Engineer: The target is a PqqD family protein from Chloroflexota, possibly just one domain of it: MTQSGSTHLSGIPVRVRDTVVARPLREEMVLLDLDSGIYYSLNSLGALIWSHLVRGATPAAIIAAITAEYDVQPEAAAADLQAFVAELRARNLVTESS

The starting minibinder is: PRALSLGGRFAFVGFIEPLSAYSEEERREIREEIKKNPERNREVLEIFEEIYEDLEGKDSAKGARAKEIMEAFRELISQ

Folding the sequences together gives this model.
């Protein structure tokens, strides 16, 4: 099982919580939060970002992965990444890594 | 360029007993959303079964929790 890593976004590092379990479903990914019992589905972009967050990739590496797969500029990819992490934080799927 | 979709699907599967964190209206809305796609529900149940089977031999606390969630979801979608 891959250990959660740290990813810095706007100077605030985050890492995936160890009680969140992920499994692919076709082109999507299902996240199950064992604490709350709530599950979520991620589209292919969310699944890509999540997989890199789990391995502790840097924001620059994640942005590069997004631009390699999608026709977007790095600035747009950075905004998408920031928005996605904000969504994860709001749902308590990631934690601060200090 | 394709617009980002942030995984935007939520389906609630909580412990039946500890659902007090959600309002009655929230629980009703979640149940209605879950019931819209029974094929999806079956696929998700299979995923919960895989999670439980993977965890039961590795981490007994997480395995027991995964089993509780799986069984609650199975009951939820059978109604």
């Amino acid at each position: 099982m891959t250990q959660s890593g740290s990813t810095h976004l706007s100077g605030i590092p985050v890492r995936v919580r160890d009680t969140v379990v992920a499994r692919p479903l076709r082109e999507e990914m299902v996240l199950l939060d064992l604490d709350s019992g709530i599950y979520y589905s991620l589209n292919s972009l969310g699944a890509l970002i999540w997989s890199h967050l789990v391995r502790g990739a840097t924001p620059a590496a994640i942005i590069a992965a997004i631009t390699a797969e999608y026709d977007v500029q790095p600035e747009a990819a950075a905004a998408d990444l920031q928005a996605f992490v904000a969504e994860l934080r709001a749902r308590n799927l990631v934690t601060e890594s200090s | 360029p394709r617009a980002l979709s942030l995984g935007g699907r939520f389906a609630f599967v909580g412990f039946i007993e500890p659902l007090s964190a959600y309002s009655e209206e929230e629980r009703r809305e979640i149940r209605e959303e879950i019931k819209k796609n029974p094929e999806r529900n079956r696929e998700v149940l299979e995923i919960f079964e895989e999670i439980y089977e993977d965890l039961e031999g590795k981490d007994s606390a997480k395995g027991a929790r995964a089993k509780e969630i799986m069984e609650a979801f199975r009951e939820l979608i059978s109604q």

Analyst: All structures and outcomes here are inferred from computational predictions, not measured.

Engineer: What do the binder changes L6A, F10W and V13P do?

Analyst: They are predicted to be tolerated, with no gain, so the starting design stays. In the binder's opening loop, A6 gives up leucine's contact with target F84, while W10 reaches target E87, possibly offsetting the loss. In the strand, P13 only grazes the target, much as valine does.

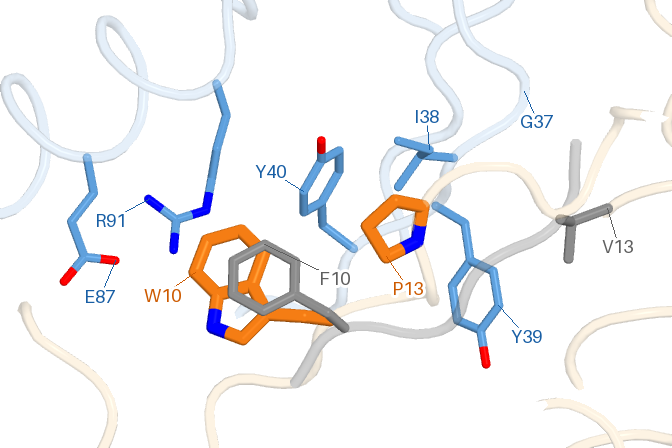
F10W and V13P near target I38, Y39 and E87, with old side chains gray, new ones orange and target residues blue. Only one of the repeated predictions is pictured each time, with dashes for its possible hydrogen bonds; only those that persist from model to model count as bonds in the text.

Engineer: And S5N, G7L, F12T and I47H?

Analyst: The modelled interface deteriorates sharply. Threonine in the strand loses F12's packing on target I38. In the second helix, H47 hydrogen-bonds to the backbone of target P24 but loses isoleucine's contact with V30. Both losses remove nonpolar packing, a plausible cause, and the two loop changes add almost no contact.

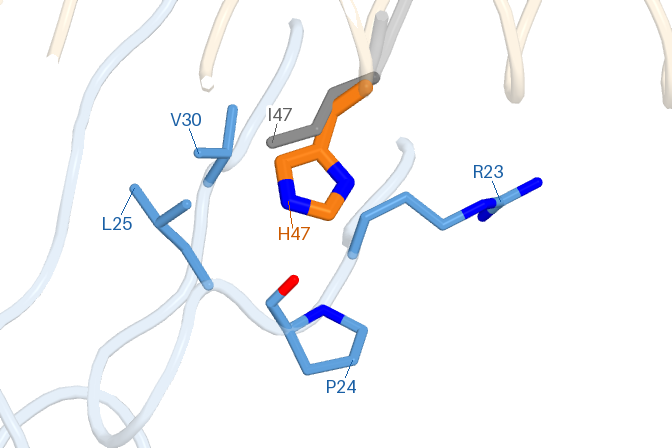
I47H beside target R23, P24, L25 and V30.

Engineer: How about L4A, F10Y, K62G and A66Y?

Analyst: This mutant is predicted to be highly damaging, and no reliable bound arrangement emerges. Glycine removes the third-helix lysine that hydrogen-bonds to the backbone of target D18 and lies against L34. It may also loosen that helix, while tyrosine at 66 may crowd target L34.

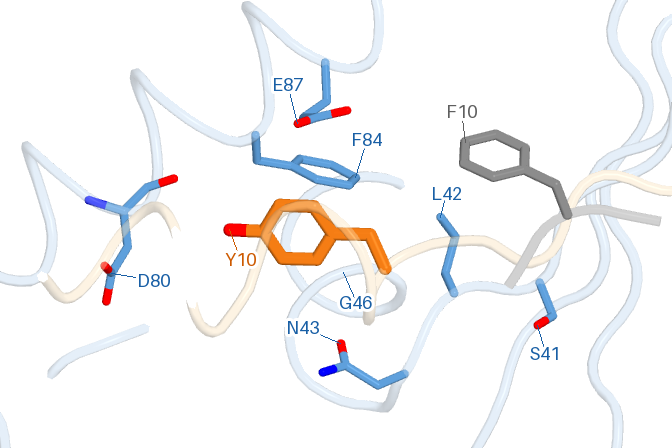
F10Y overlaid on the earlier pose, near target L42, F84 and E87.

Engineer: What comes of L6M, F10W and A11I?

Analyst: The modelled interface is essentially unchanged, so we keep the starting design. M6 moves to target L45 and D80, and W10 takes over the contact with F84. I11 loses alanine's packing on target Y39. The loop seems to exchange one contact for another.

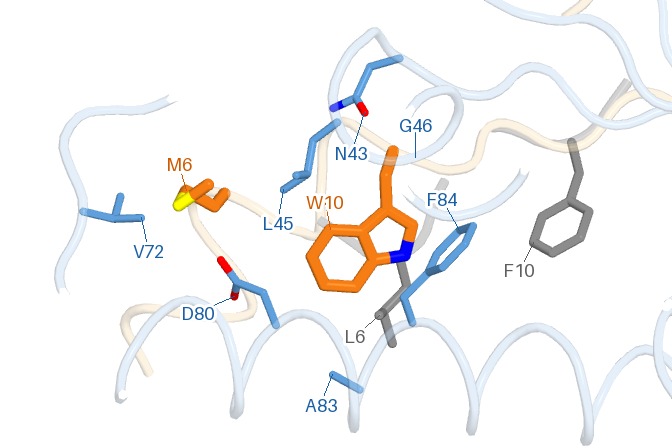
L6M and F10W near target L45, D80 and F84, with the old binder overlaid on the new pose.

Engineer: Next, P1F, L6I and D54A?

Analyst: These are predicted to be tolerated, though not worth carrying forward. I6 rests on target F84 as leucine does, and F1 finds no lasting partner. A54 gives up the second helix's salt bridge to target R23, which suggests that this charge pair is dispensable here.

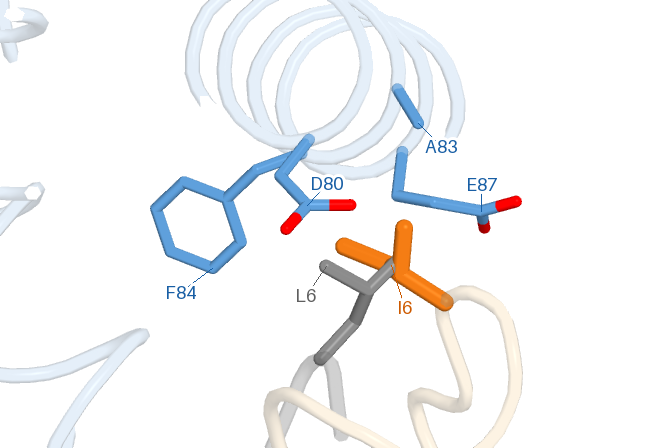
L6I beside target F84 and E87.

Engineer: What about L6M, R9H, F48L and I51W?

Analyst: The modelled interface deteriorates greatly. The binder shifts, and its loop gains contacts, with H9 reaching target N43, L45 and F84. In the second helix, however, L48 loses phenylalanine's packing on target L32 and Y39, bulky W51 spreads onto A22 and V30, and binder D54 loses its salt bridge. A poorer helix fit may outweigh the loop's gains.

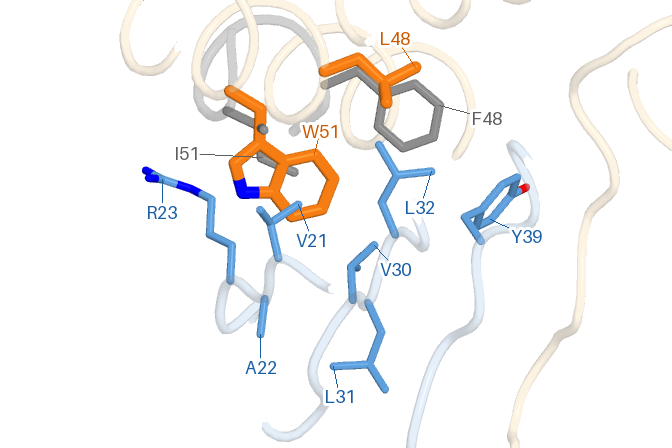
I51W and F48L against target V21, R23, L32 and Y39.

Engineer: And S5A, G7M, R9E and E49K?

Analyst: They are predicted to be tolerated, and the starting design remains the best so far. A5 makes a backbone hydrogen bond to target N43, and M7 lies against Y40, L42, F84 and E87. The two charge reversals make little or no contact. The contacts don't explain why the extra packing brings no benefit.

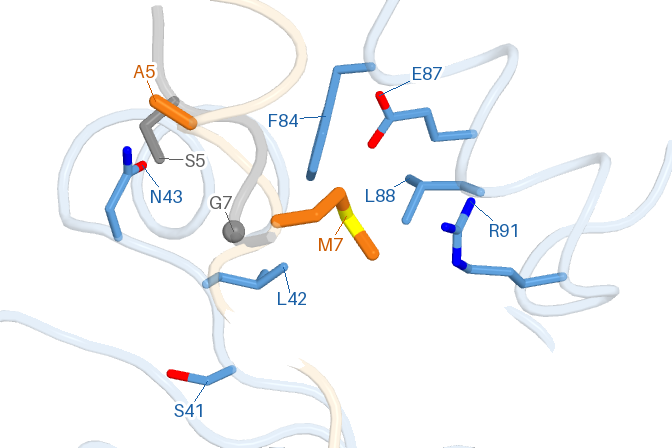
G7M and S5A near target L42, N43, F84 and E87.

Engineer: How do R40F, R65G and A66I fare?

Analyst: They are predicted to be severely damaging, leaving the binder's placement uncertain. Binder R40 normally pairs with target E28 and hydrogen-bonds to S41, while binder R65 hydrogen-bonds to the backbone of target L34 and D35. Phenylalanine and glycine cannot supply those side-chain bonds, so two helices probably lose an anchor at once.

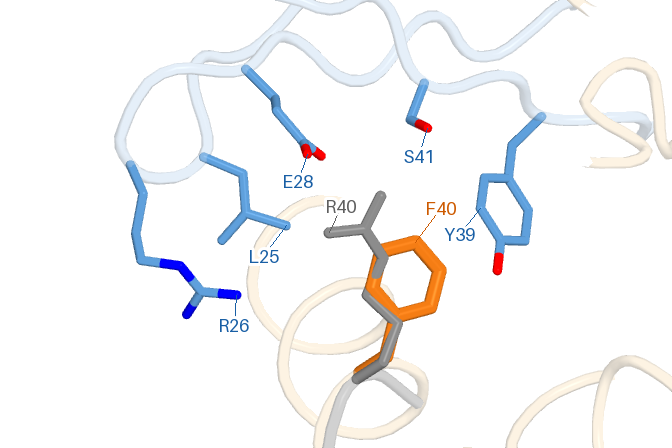
R40F overlaid on the earlier pose, near target L25, E28 and S41.

Engineer: What about E43M, I51V, R65K and A66K?

Analyst: The modelled interface deteriorates drastically, with no dependable pose. Methionine cannot keep binder E43's salt bridge to target R26, and valine offers less bulk to target V21, R23 and L32. Lysine at 65 retains the charge but has fewer hydrogen-bond donors than arginine. Any of these, or the enlarged residue 66, could contribute.

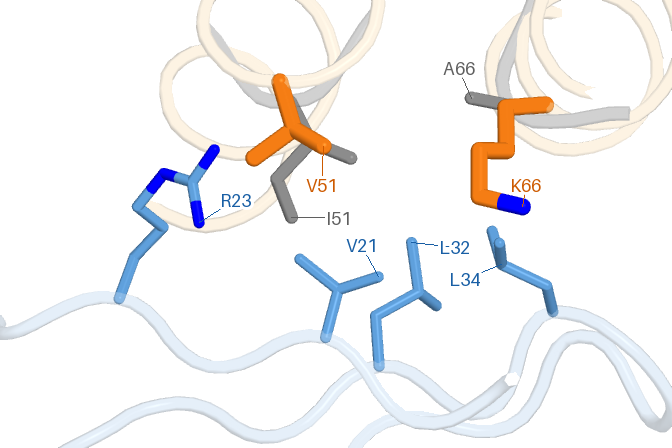
I51V and A66K overlaid on the earlier pose, near target V21, L32 and L34.

Engineer: And R9L, G14L and R27L?

Analyst: The modelled interface improves, making this the best design so far. Where arginine has no stable contact, L9 settles on target L45, G46 and F84, a nonpolar patch suited to leucine, and forms a backbone hydrogen bond with N43. Binder F10 now reaches target L42 and F84. L14 packs on target Y39 and pairs with its backbone, while L27 stays clear of the target. The loop and strand probably supply the gain, and all three changes carry forward.

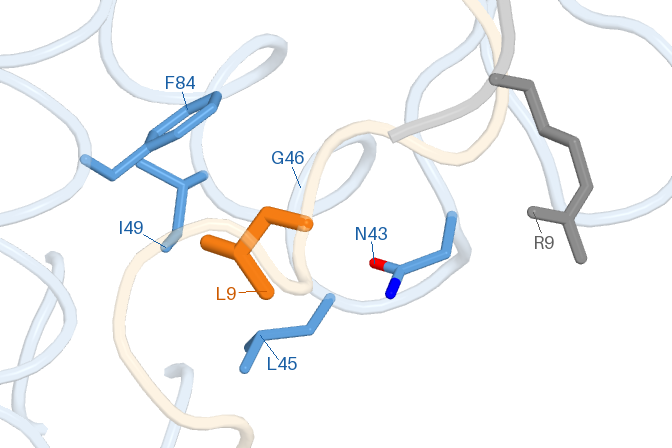
R9L near target N43, L45, G46 and F84, with the old binder overlaid on the new pose.

Engineer: On that design, what do I16V, R40K and M70Y do?

Analyst: The combination is predicted to be damaging. K40 keeps the bonds to target E28 and S41 but loses arginine's hydrogen bond to Y39. V16 loses its backbone pairing with target G37, and Y70 makes no lasting contact. The binder also shifts, and its L9 lets go of target N43 and G46, so the harm may be spread along the interface.

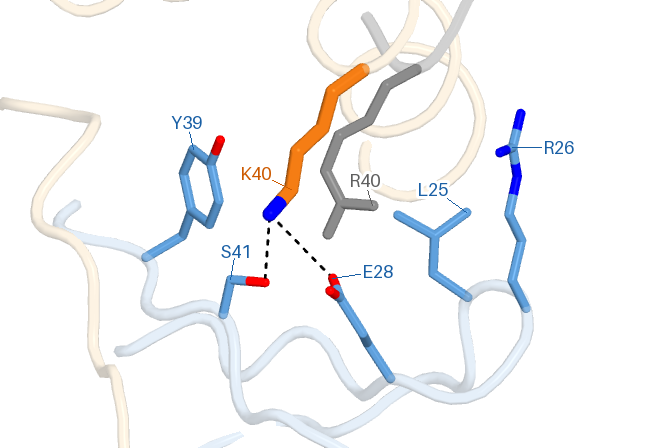
R40K beside target E28, Y39 and S41.

Engineer: How about L9V, E43W, I51F and R65G?

Analyst: A large deterioration of the modelled interface follows, and the binder has no trustworthy placement. The changes shorten the loop leucine, remove the salt bridge to target R26, enlarge the residue facing V21 and L32, and delete the arginine bonded to L34 and D35. Their effects cannot be separated.

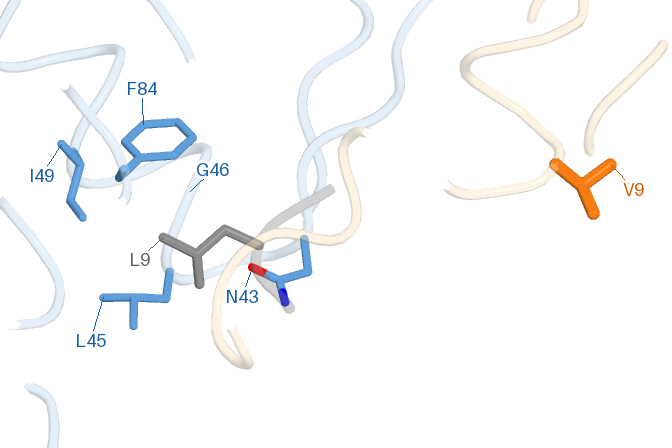
L9V overlaid on the earlier pose, near target L45, G46 and F84.

Engineer: What happens with L4I, L9A and I47E?

Analyst: They are predicted to be very damaging. A9 keeps the backbone bond to target N43 but no longer reaches L45 or G46, although I4 picks up L45. E47 forms a salt bridge with target R23 while losing L25 and V30, and binder D54 loses its own bridge to R23. A charge seems a poor substitute for that nonpolar packing.

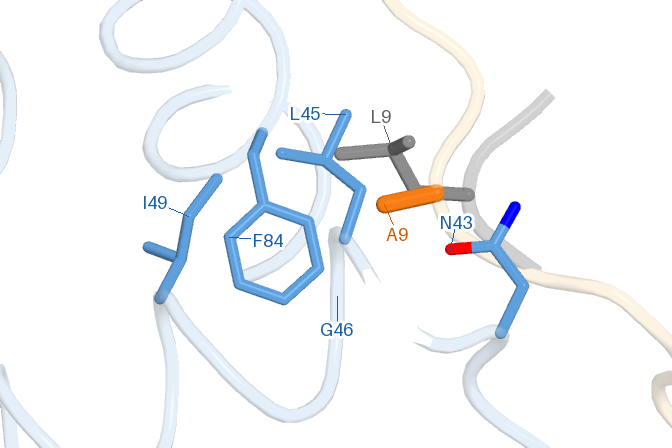
L9A near target N43, L45, G46 and F84.

Engineer: And R2M, L9I and V13S?

Analyst: The modelled interface deteriorates. The binder shifts, I9 leaves the patch around target L45, and binder F10 comes off target L42 and E87. S13 loses valine's contact with target Y40, and M2 adds little. Isoleucine branches closer to the backbone than leucine and may fit this loop less well, though the serine could matter too.

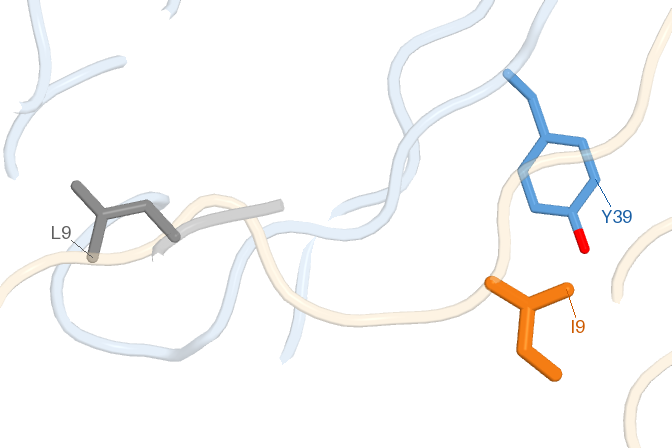
L9I near target Y39, with the old binder overlaid on the new pose.

Engineer: What of P1D, L6M, F48G and A66R?

Analyst: This set is predicted to be highly damaging, and no credible pose is found. Binder positions 1 and 6 have no stable contact to lose. Glycine at 48 removes the ring lying on target L32 and Y39 and may weaken the helix. That is a likely cause, but arginine at 66 could also crowd target L34.

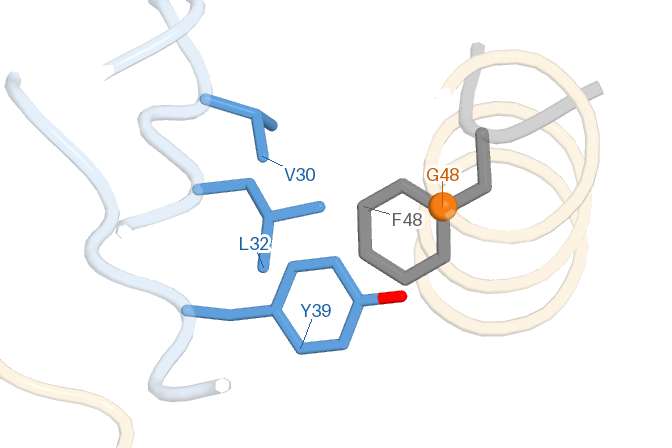
F48G with target V30, L32 and Y39.

Engineer: How do L4V, F10L, F12P and I16V turn out?

Analyst: The modelled interface deteriorates. L10 gives up phenylalanine's broad contact with target Y40, L42, F84, E87, R91 and L93. Proline has no backbone NH, which probably explains why P12 stops pairing with target S41. Backbone bonds to target N43 and G37 also disappear, and V4's new contact with D80 apparently cannot compensate.

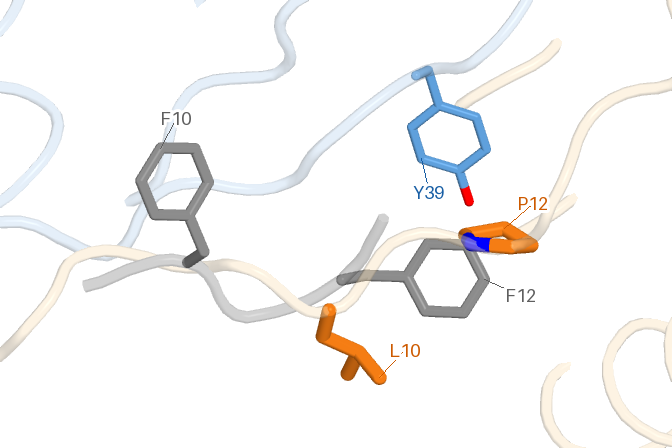
F10L and F12P near target Y39, with the old binder overlaid on the new pose.

Engineer: And F15R, I16V, E53L and K62Y?

Analyst: These are predicted to be advantageous, and all four enter the best design so far. Y62 trades lysine's bonds to target D18 for packing on T19 while keeping L34, a nonpolar neighbor suited to a ring. R15 still lies on target I38, and L53 makes no lasting contact. Here V16 keeps its contacts with target G37 and Y39, so valine need not disrupt them. Binder E17 adds a backbone bond to target G37, though L14 loses its packing on Y39. No single change can be credited.

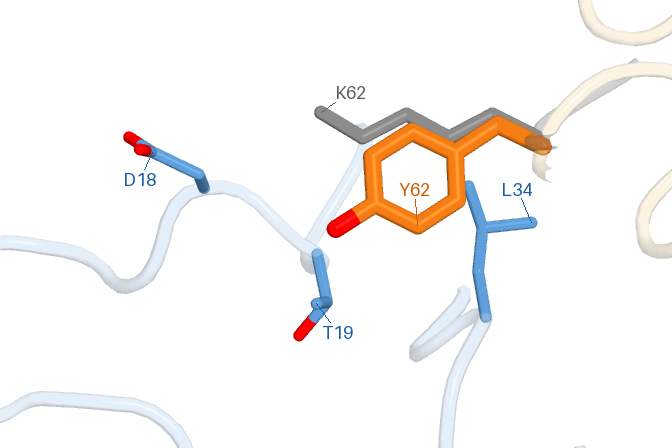
K62Y beside target D18, T19 and L34.

Engineer: From there, what about A3M, F10V, I51F and A66L?

Analyst: The modelled interface deteriorates steeply. V10 retains only target L42 from phenylalanine's broad patch, and M3 loses target Y70. F51 adds contact with target A22 and L66 packs on L34, but binder E17 loses its bond to target G37. The larger helix residues may disturb the fit while the smaller loop residue leaves a gap.

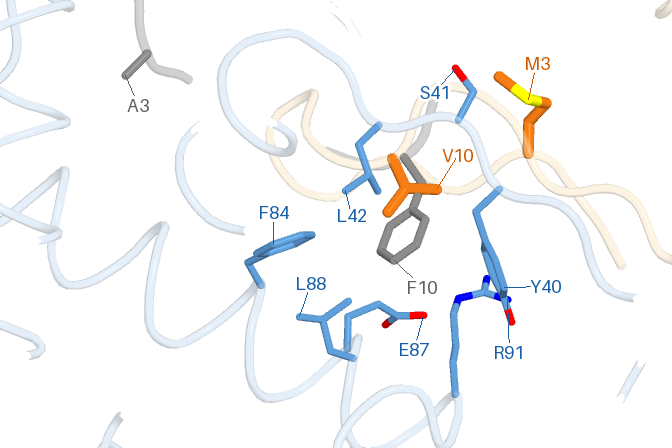
F10V and A3M, with target L42, F84, E87 and R91.

Engineer: What do F12N, V13Y and I51Y do?

Analyst: The mutant is predicted to be strongly damaging. N12 loses the packing on target Y39 and the backbone pairing with S41. Y13 adds contact with target I38, but Y51 loses L32. The binder shifts and its L9 leaves target N43, L45 and G46, suggesting that a disturbed strand or helix can dislodge the loop.

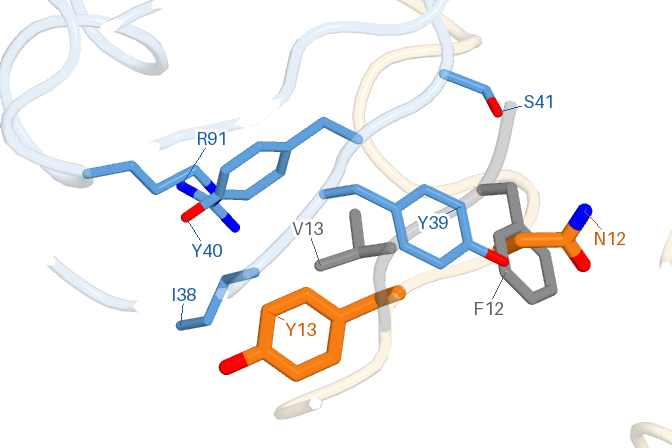
V13Y and F12N near target I38, Y39, Y40 and S41.

Engineer: Which design is best overall?

Analyst: The one combining R9L, G14L and R27L with F15R, I16V, E53L and K62Y. Its interface is confidently predicted and improves on the start: PRALSLGGLFAFVLRVEPLSAYSEEELREIREEIKKNPERNREVLEIFEEIYLDLEGKDSAYGARAKEIMEAFRELISQ

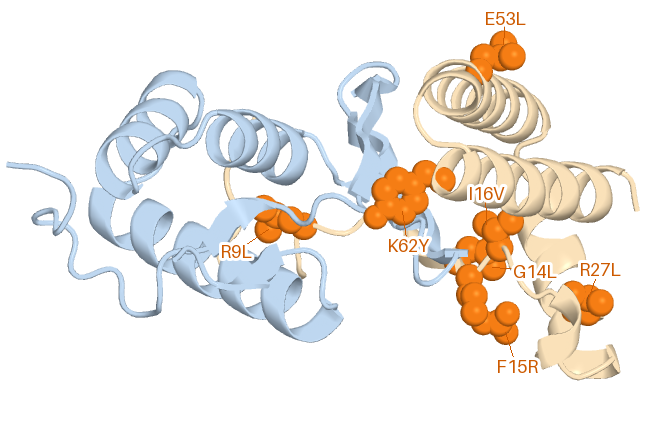
The final complex, with the target pale blue, the binder pale orange and side chains that differ from the start as orange spheres.

Engineer: What does this target want from a binder?

Analyst: The predictions favor a strand, running into the loop at binder positions 16 and 17, that pairs with the backbone of target G37, Y39 and S41. Just before it, they favor leucine at 9 against target L45, G46 and F84, and phenylalanine at 10 across L42, F84 and L93. Binder F12 supplies a ring for target Y39.

On the helices, they favor nonpolar I47, F48, I51 and I69 over target V21, L25, V30 and L32, with Y62 beside target L34. Around that core, binder R40 and E43 pair with target E28 and R26, and binder R65 bonds to the target backbone at L34 and D35.

Since changes come in groups, the cautions are inferences. The predictions argue against shrinking binder residues 9, 10 or 48, putting proline or small polar residues at 12, making 47 polar, resizing 51, enlarging 66, or replacing R40, E43 or R65.